# Tuning a helical minibinder against a YhcN/YlaJ family lipoprotein

Target, a YhcN/YlaJ family sporulation lipoprotein from Bacillaceae (possibly one domain of it): MLKFKADRVEELDEVNGATVLVTDHKAYAAVDLKNGTEVNDDLKNKIEEKVKESDTSVGKVYVSEDPDFSTQMKDYADRIKAGEPAEGFFDEFSDAVRRVFPSA

Starting binder, 81 residues: SLDQEAVFVLANVDIHAEKLGAPDIARLARQTGKSPSVAERIRRLRSFVPKLERHARRTGDEDFALSAEDLRRLLREMEAQ

Here is the predicted structure of the unmutated complex.
Amino acid sequence: MLKFKADRVEELDEVNGATVLVTDHKAYAAVDLKNGTEVNDDLKNKIEEKVKESDTSVGKVYVSEDPDFSTQMKDYADRIKAGEPAEGFFDEFSDAVRRVFPSA
Amino acid sequence: SLDQEAVFVLANVDIHAEKLGAPDIARLARQTGKSPSVAERIRRLRSFVPKLERHARRTGDEDFALSAEDLRRLLREMEAQ
Repeated sequence: MLKFKADRVEELDEVNGATVLVTDHKAYAAVDLKNGTEVNDDLKNKIEEKVKESDTSVGKVYVSEDPDFSTQMKDYADRIKAGEPAEGFFDEFSDAVRRVFPSA
Repeated sequence: SLDQEAVFVLANVDIHAEKLGAPDIARLARQTGKSPSVAERIRRLRSFVPKLERHARRTGDEDFALSAEDLRRLLREMEAQ
């Protein structure tokens, strides 16, 4: 079941906003960071901890600050919440994930 | 819905298939080029599951094991359609 669990991630001081989509055992976190902040190993670990706190079934968290990915994730979240059939969504998202996460 | 969840699962299959030298599987995950029947696509994707599991055991990389679990579940759901 797809879940949206951004609240815990947004507790982090470094994070202005987040879109977090949880599938089965993986989560995809698009984060909007405060000016001058970059995703590093420490911040990635903090985000992963927050996601796993909100959903203990998650074993892998993909984190990205890419603005295009963030825009795409917000669009996908809106469409999923609206219950829209994802005609073409499948290819479009596969391409986006491959571009952003080319072998975690 | 199945279609929406499938995007996330199949994106990982695409990436892992390229890494493991299975470009035919990567194409099936992306649905590029001529597609086989739905049943044939399911059968060929299912044959990739043990390759993911073997790689996970060999390397200790849990990401491949999680992808195998997610793919197996997705294929069962596709068959129920």

The site combines a helical face of the target (including I80, F89, F90, F93, S94, V97 and R98), strand residues L21, K26 and Y28, and nearby loops and chain ends. Binder helix 1 lies across it, with V7, F8, L10 and I15 on hydrophobic patches and D14 and E18 paired with target R98. Binder helix 4 makes mostly polar contacts around target D24, H25 and K26.

All structures here are computer models, and every effect on binding is predicted from them rather than measured. Each step makes one mutation in the baseline, meaning the best design so far.

## 1. E5D

Binder E5, on helix 1, packs against target M1 and L2 and hydrogen-bonds to their backbone. Introducing E5D is predicted to lower affinity, so the baseline stays.

The variant has no reliable bound model to inspect. Aspartate keeps the charge but is one methylene shorter, so it may fall short of that backbone. It is also a poorer helix former.

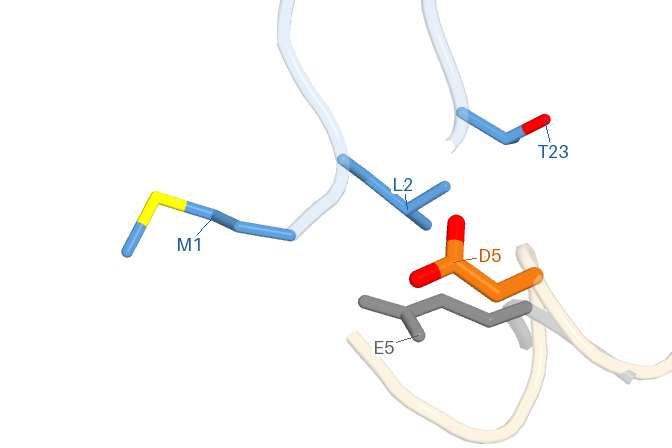
E5D overlaid on the baseline pose near target M1, L2 and T23, with the old side chain gray, the new one orange and target residues blue. Only one of the repeated predictions is pictured each time, with dashes for its possible hydrogen bonds; the description keeps to bonds found in a majority of the models.

## 2. K19L

Binder K19, farther along helix 1, only grazes target S103. K19L seems to diminish predicted affinity and is dropped.

The model cannot place this variant with confidence. Leucine has no side-chain hydrogen-bond donor, which plausibly makes it a poor partner for the exposed backbone at the end of the target chain.

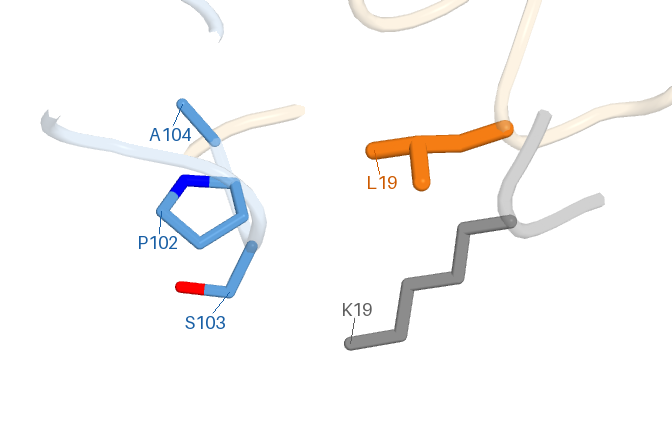
K19L beside target P102, S103 and A104.

## 3. D63Q

Binder D63, on helix 4, forms a salt bridge with target K26, hydrogen-bonds to Y62 and packs against K60. The computed verdict on D63Q is a probable impairment, and we keep D63.

No dependable pose emerges. Glutamine can still hydrogen-bond, but it is longer and neutral, so losing the charge pairing with K26 is the likeliest cost.

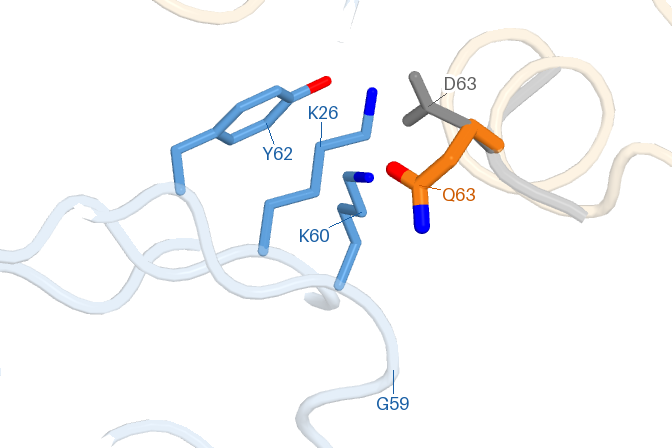
D63Q overlaid on the baseline pose near target K26, G59, K60 and Y62.

## 4. E5V

Back to binder E5, with its packing and backbone hydrogen bonds at target M1 and L2. Modelled binding under E5V is impaired, so glutamate stays.

The bound arrangement is again uncertain. Valine is short, cannot hydrogen-bond through its side chain and, being beta-branched, sits less comfortably in a helix. Together with E5D, this suggests the position needs both reach and a polar tip.

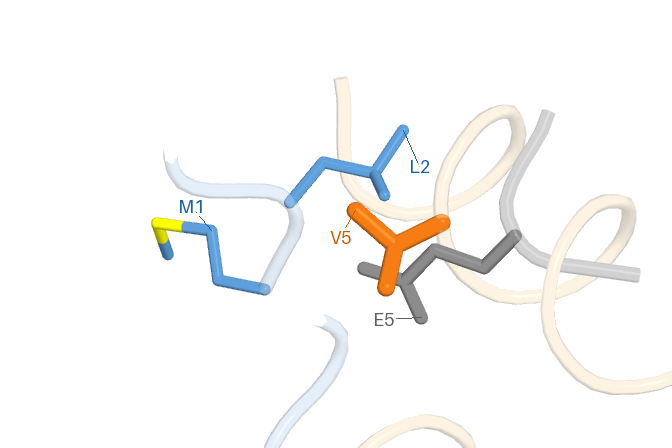
E5V next to target M1 and L2.

## 5. L10W

Binder L10, on helix 1, rests against target F90. After L10W, the binder is expected to lose affinity relative to the baseline, which is unchanged.

Tryptophan could in principle stack with phenylalanine, but no trustworthy complex shows that happening. The indole may simply be too bulky for the space leucine occupies.

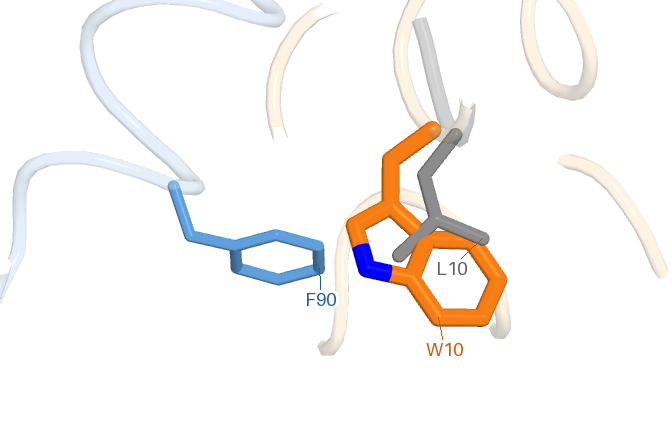
L10W overlaid on the baseline pose beside target F90.

## 6. Q31R

Binder Q31, on helix 2, has no consistent contact with the target. Set against the baseline, the Q31R variant is a weaker predicted binder and is set aside.

Target E87 and D91 are nearby, so a positive charge looks reasonable on paper. However, the variant's placement is unresolved, and the contacts don't explain the loss.

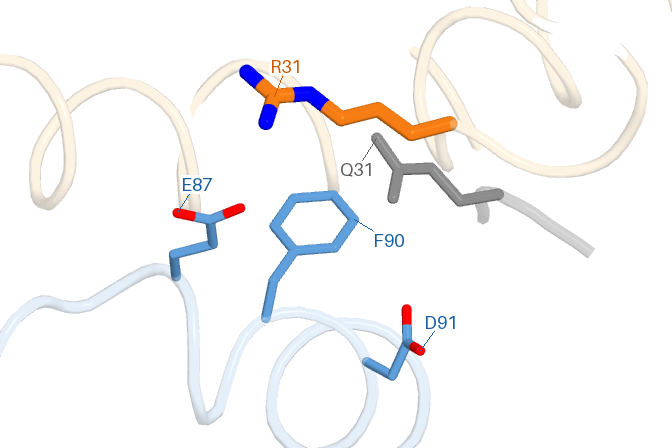
Q31R near target E87, F90 and D91.

## 7. K19Q

We return to binder K19 and its glancing contact with target S103. Introducing K19Q raises predicted affinity by a large margin, and this becomes the baseline.

Q19 hydrogen-bonds to the backbone of target P102 and A104 and packs against A104. A likely reason is that its amide, which can both donate and accept hydrogen bonds, fits this backbone better than lysine's flexible amine does.

The rest of the interface shifts too. Binder F8 picks up target F89, while binder D14 and K34 settle against target F90. Binder A11 loses target S94, N12 loses its hydrogen bond to target K26, and D63 leaves target K60. Some of the gain may come from this reseating.

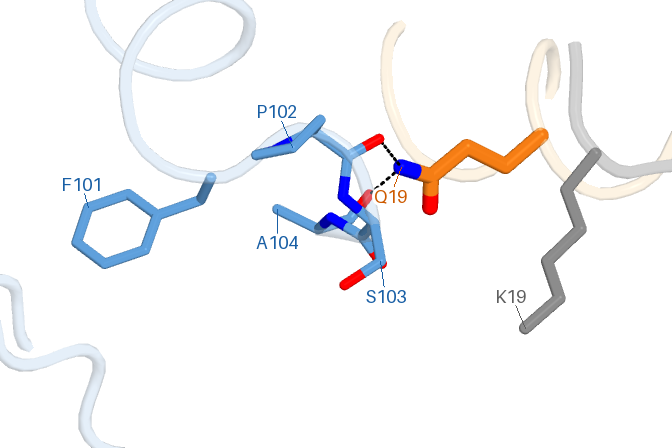
K19Q beside target F101, P102, S103 and A104.

## 8. R27E

Binder R27, on helix 2, makes no persistent target contact. R27E appears to cut predicted affinity sharply, so the K19Q design remains the baseline.

With no credible pose and no direct contact to lose, the interface offers no explanation. Reversing the charge might disturb the binder's own electrostatics, but that is a guess.

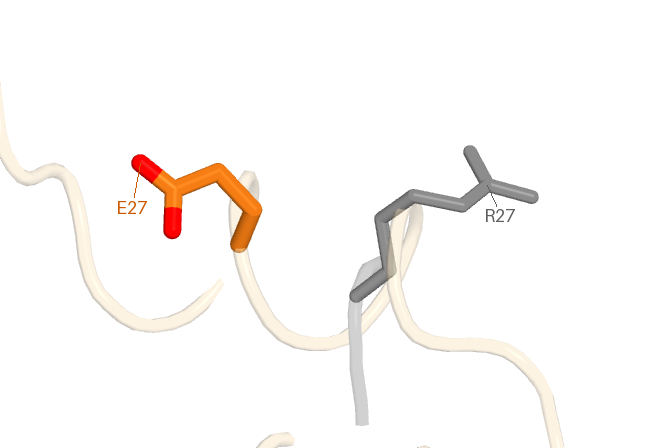
R27E overlaid on the baseline pose, with no target residue close enough to draw.

## 9. H16K

Binder H16, on helix 1, just brushes target A104. H16K comes out of the modelling as a probable impairment and is not kept.

K16 gains a hydrogen bond to the backbone of target A104 but sits close to target K26, another positive charge. Elsewhere, binder R30 forms a salt bridge with target D91, and the A11 and N12 contacts lost in step 7 return, while binder D14 and K34 come off target F90. Repulsion and lost packing may outweigh the additions.

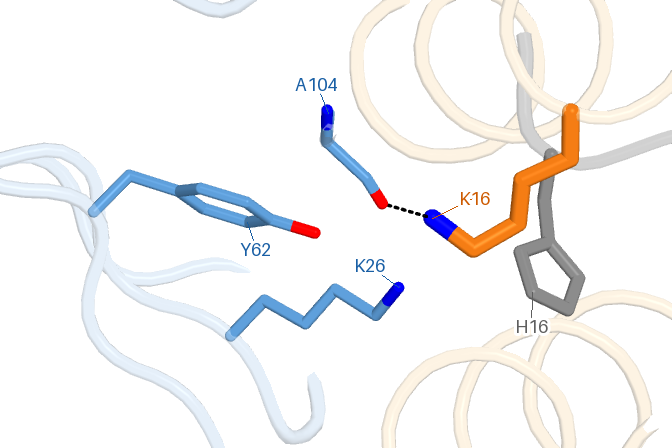
H16K near target K26, Y62 and A104.

## 10. Q19A

Binder Q19 hydrogen-bonds to the backbone of target P102 and A104 and packs on A104. Computed binding under Q19A is badly impaired, so we keep glutamine.

The model no longer settles on a convincing complex. Alanine is an excellent helix former, so the loss probably reflects the missing side-chain contacts: a methyl group can neither reach the target's tail nor hydrogen-bond to it.

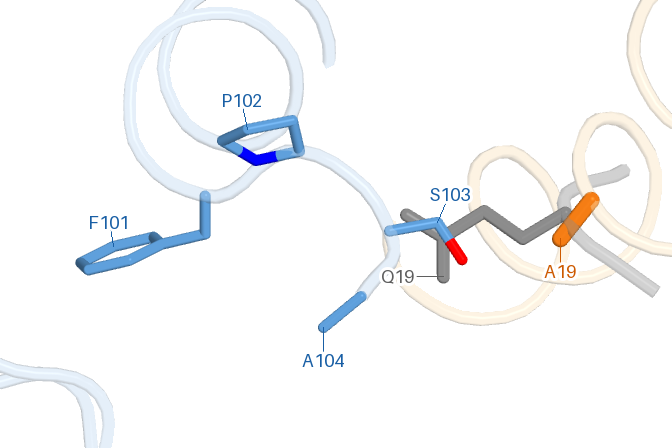
Q19A beside target F101, P102, S103 and A104.

## 11. R41K

Binder R41 is on helix 3, with no regular contact with the target. After R41K, the binder is predicted to gain affinity, and the baseline now carries K19Q/R41K.

K41 makes no steady contact either. The differences cluster around target D24, where binder V9 and N12 gain packing and S67 gains a hydrogen bond. Binder E5 and D70, both acidic, ease away from D24, and binder R73 loses its salt bridge to it. The benefit is presumably indirect, and the contacts don't reveal how this distant swap produces it.

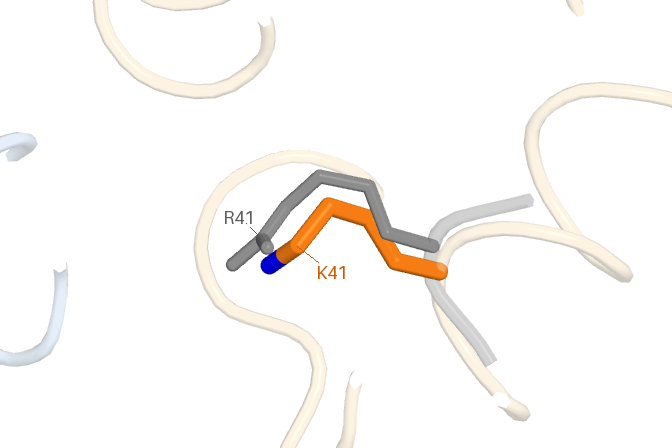
R41K, with no target residue close enough to draw.

## 12. H16D

In the current baseline, binder H16 lightly touches target K26. The H16D variant is predicted to be a much weaker binder than the baseline and is discarded.

You might expect aspartate to pair with K26, but no well-supported pose appears. Since both charges fare worse than histidine, repulsion from K26 cannot be the whole story at this position. A mostly neutral side chain may suit it better, and aspartate's low helix propensity could add to the cost.

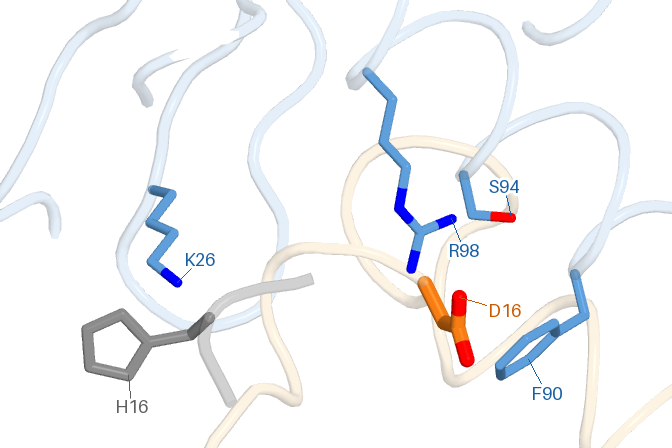
H16D overlaid on the baseline pose near target K26, F90, S94 and R98.

## 13. I15W

Binder I15, on helix 1, packs against target S94, V97 and R98. Introducing I15W lowers predicted affinity substantially, so isoleucine stays.

W15 keeps V97 and R98, adds packing on target Y62 and F101, and hydrogen-bonds to the F101 backbone. Binder F8, V9 and A11 also find new partners in target Y76, T23 and F93, respectively. But V9 and N12 come off target D24, and binder Q19 stops packing on target A104. The large ring probably shifts helix 1 out of a better fit, so a richer set of local contacts can still be a bad trade.

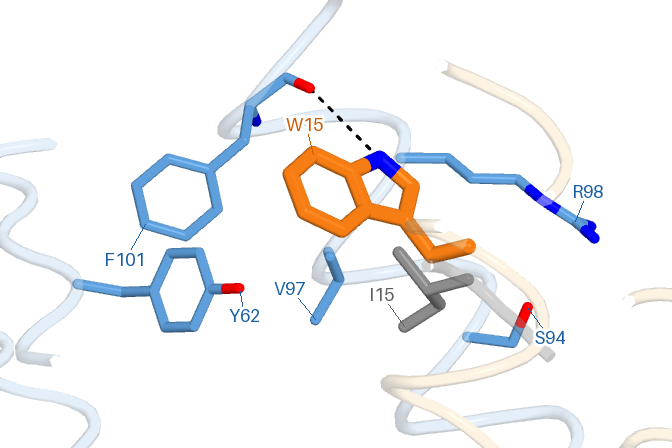
I15W among target Y62, S94, V97, R98 and F101.

## 14. Q19N

Binder Q19 now packs against target A104 and hydrogen-bonds to its backbone. Q19N seems to diminish predicted affinity severely and is not carried forward.

The variant's binding mode is left in doubt. Asparagine offers the same amide on a shorter stalk, which suggests that the right chemistry needs enough reach as well. Its weaker helix propensity may also contribute.

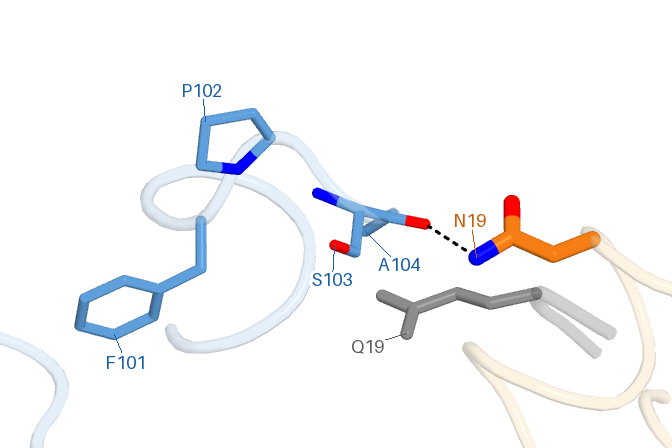
Q19N beside target F101, P102, S103 and A104.

## 15. Q19R

The starting point is again binder Q19, with its packing and backbone hydrogen bond at target A104. The prediction for Q19R is a probable improvement, and arginine goes into the baseline.

R19 hydrogen-bonds to the backbone of target F101, P102 and A104 and packs along P102, S103 and A104. Binder N12 gains hydrogen bonds to target T23 and D24 and trades its packing on D24 for K26. Binder S67 and D70 lose their hydrogen bonds to target D24 and H25, respectively.

Length and positive charge alone don't account for this, since lysine has both and hardly engaged. Arginine and glutamine share a long side chain ending in a flat hydrogen-bonding group, and arginine's guanidinium can likely span more of the backbone carbonyls.

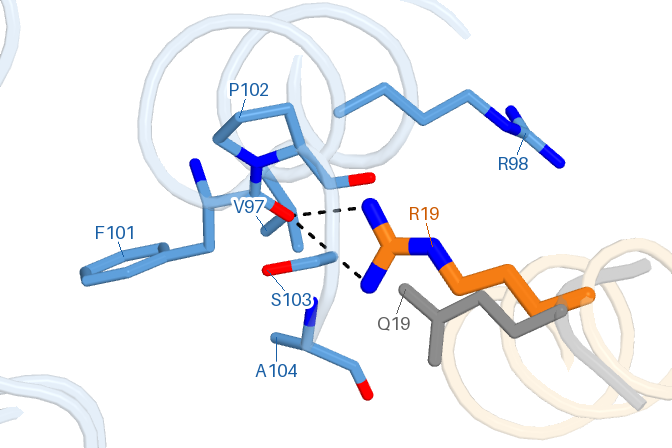
Q19R near target V97, R98, F101, P102, S103 and A104.

## 16. D70A

Binder D70, on helix 4, sits near the like charge of target D24 and no longer hydrogen-bonds to target H25. Modelled binding under D70A is improved, and the mutation is kept.

A70 only skims D24, and the one contact lost elsewhere is binder D3 against target A86. The gain probably comes from removing repulsion, perhaps helped by alanine's preference for helices.

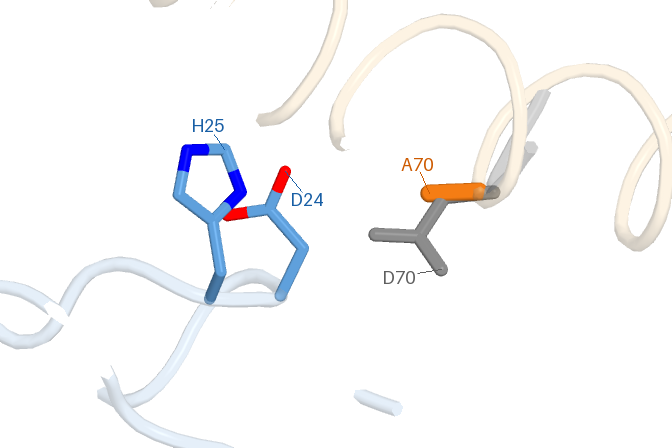
D70A beside target D24 and H25.

## What the predictions favor

The best design carries K19R/R41K/D70A relative to the start. It has a confidently modelled interface and far better predicted binding.

Final binder: SLDQEAVFVLANVDIHAERLGAPDIARLARQTGKSPSVAEKIRRLRSFVPKLERHARRTGDEDFALSAEALRRLLREMEAQ

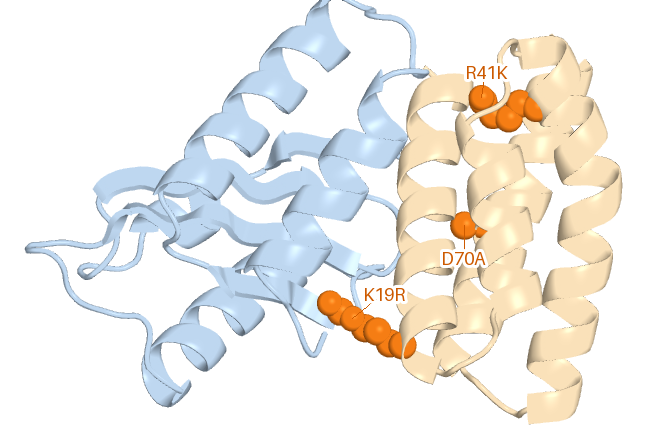
The final complex, with the target pale blue, the binder pale orange and the side chains that differ from the start as orange spheres.

Helix 1 carries most of the modelled interface. Binder F8 sits among target L2, L21, T23, I80, F89 and F93, V7 and A11 pack on target F90, and I15 lies against target V97 and R98. These hydrophobic positions are worth preserving, though only I15 among them was varied. Medium-sized aliphatic residues are favored over tryptophan at binder positions 10 and 15.

Around that core, the predictions favor polar side chains that can reach the target's exposed backbone. Use glutamate at binder position 5, facing target M1 and L2. At position 19, facing target F101 to A104, arginine does best and glutamine next, while lysine, leucine, alanine and asparagine fall behind. Both patches are ends of the modelled chain and could look different in a longer protein.

Keep binder D63 opposite target K26, and prefer a small neutral residue to an acid at position 70, beside target D24. Binder D14 and E18 pair with target R98, K34 with target D91, and N12 hydrogen-bonds to target T23 and Y28, although none of these was mutated. Avoid lysine or aspartate in place of binder H16. Finally, the predictions favor binder R27, Q31 and K41 over the alternatives tried, for reasons that direct contacts do not explain.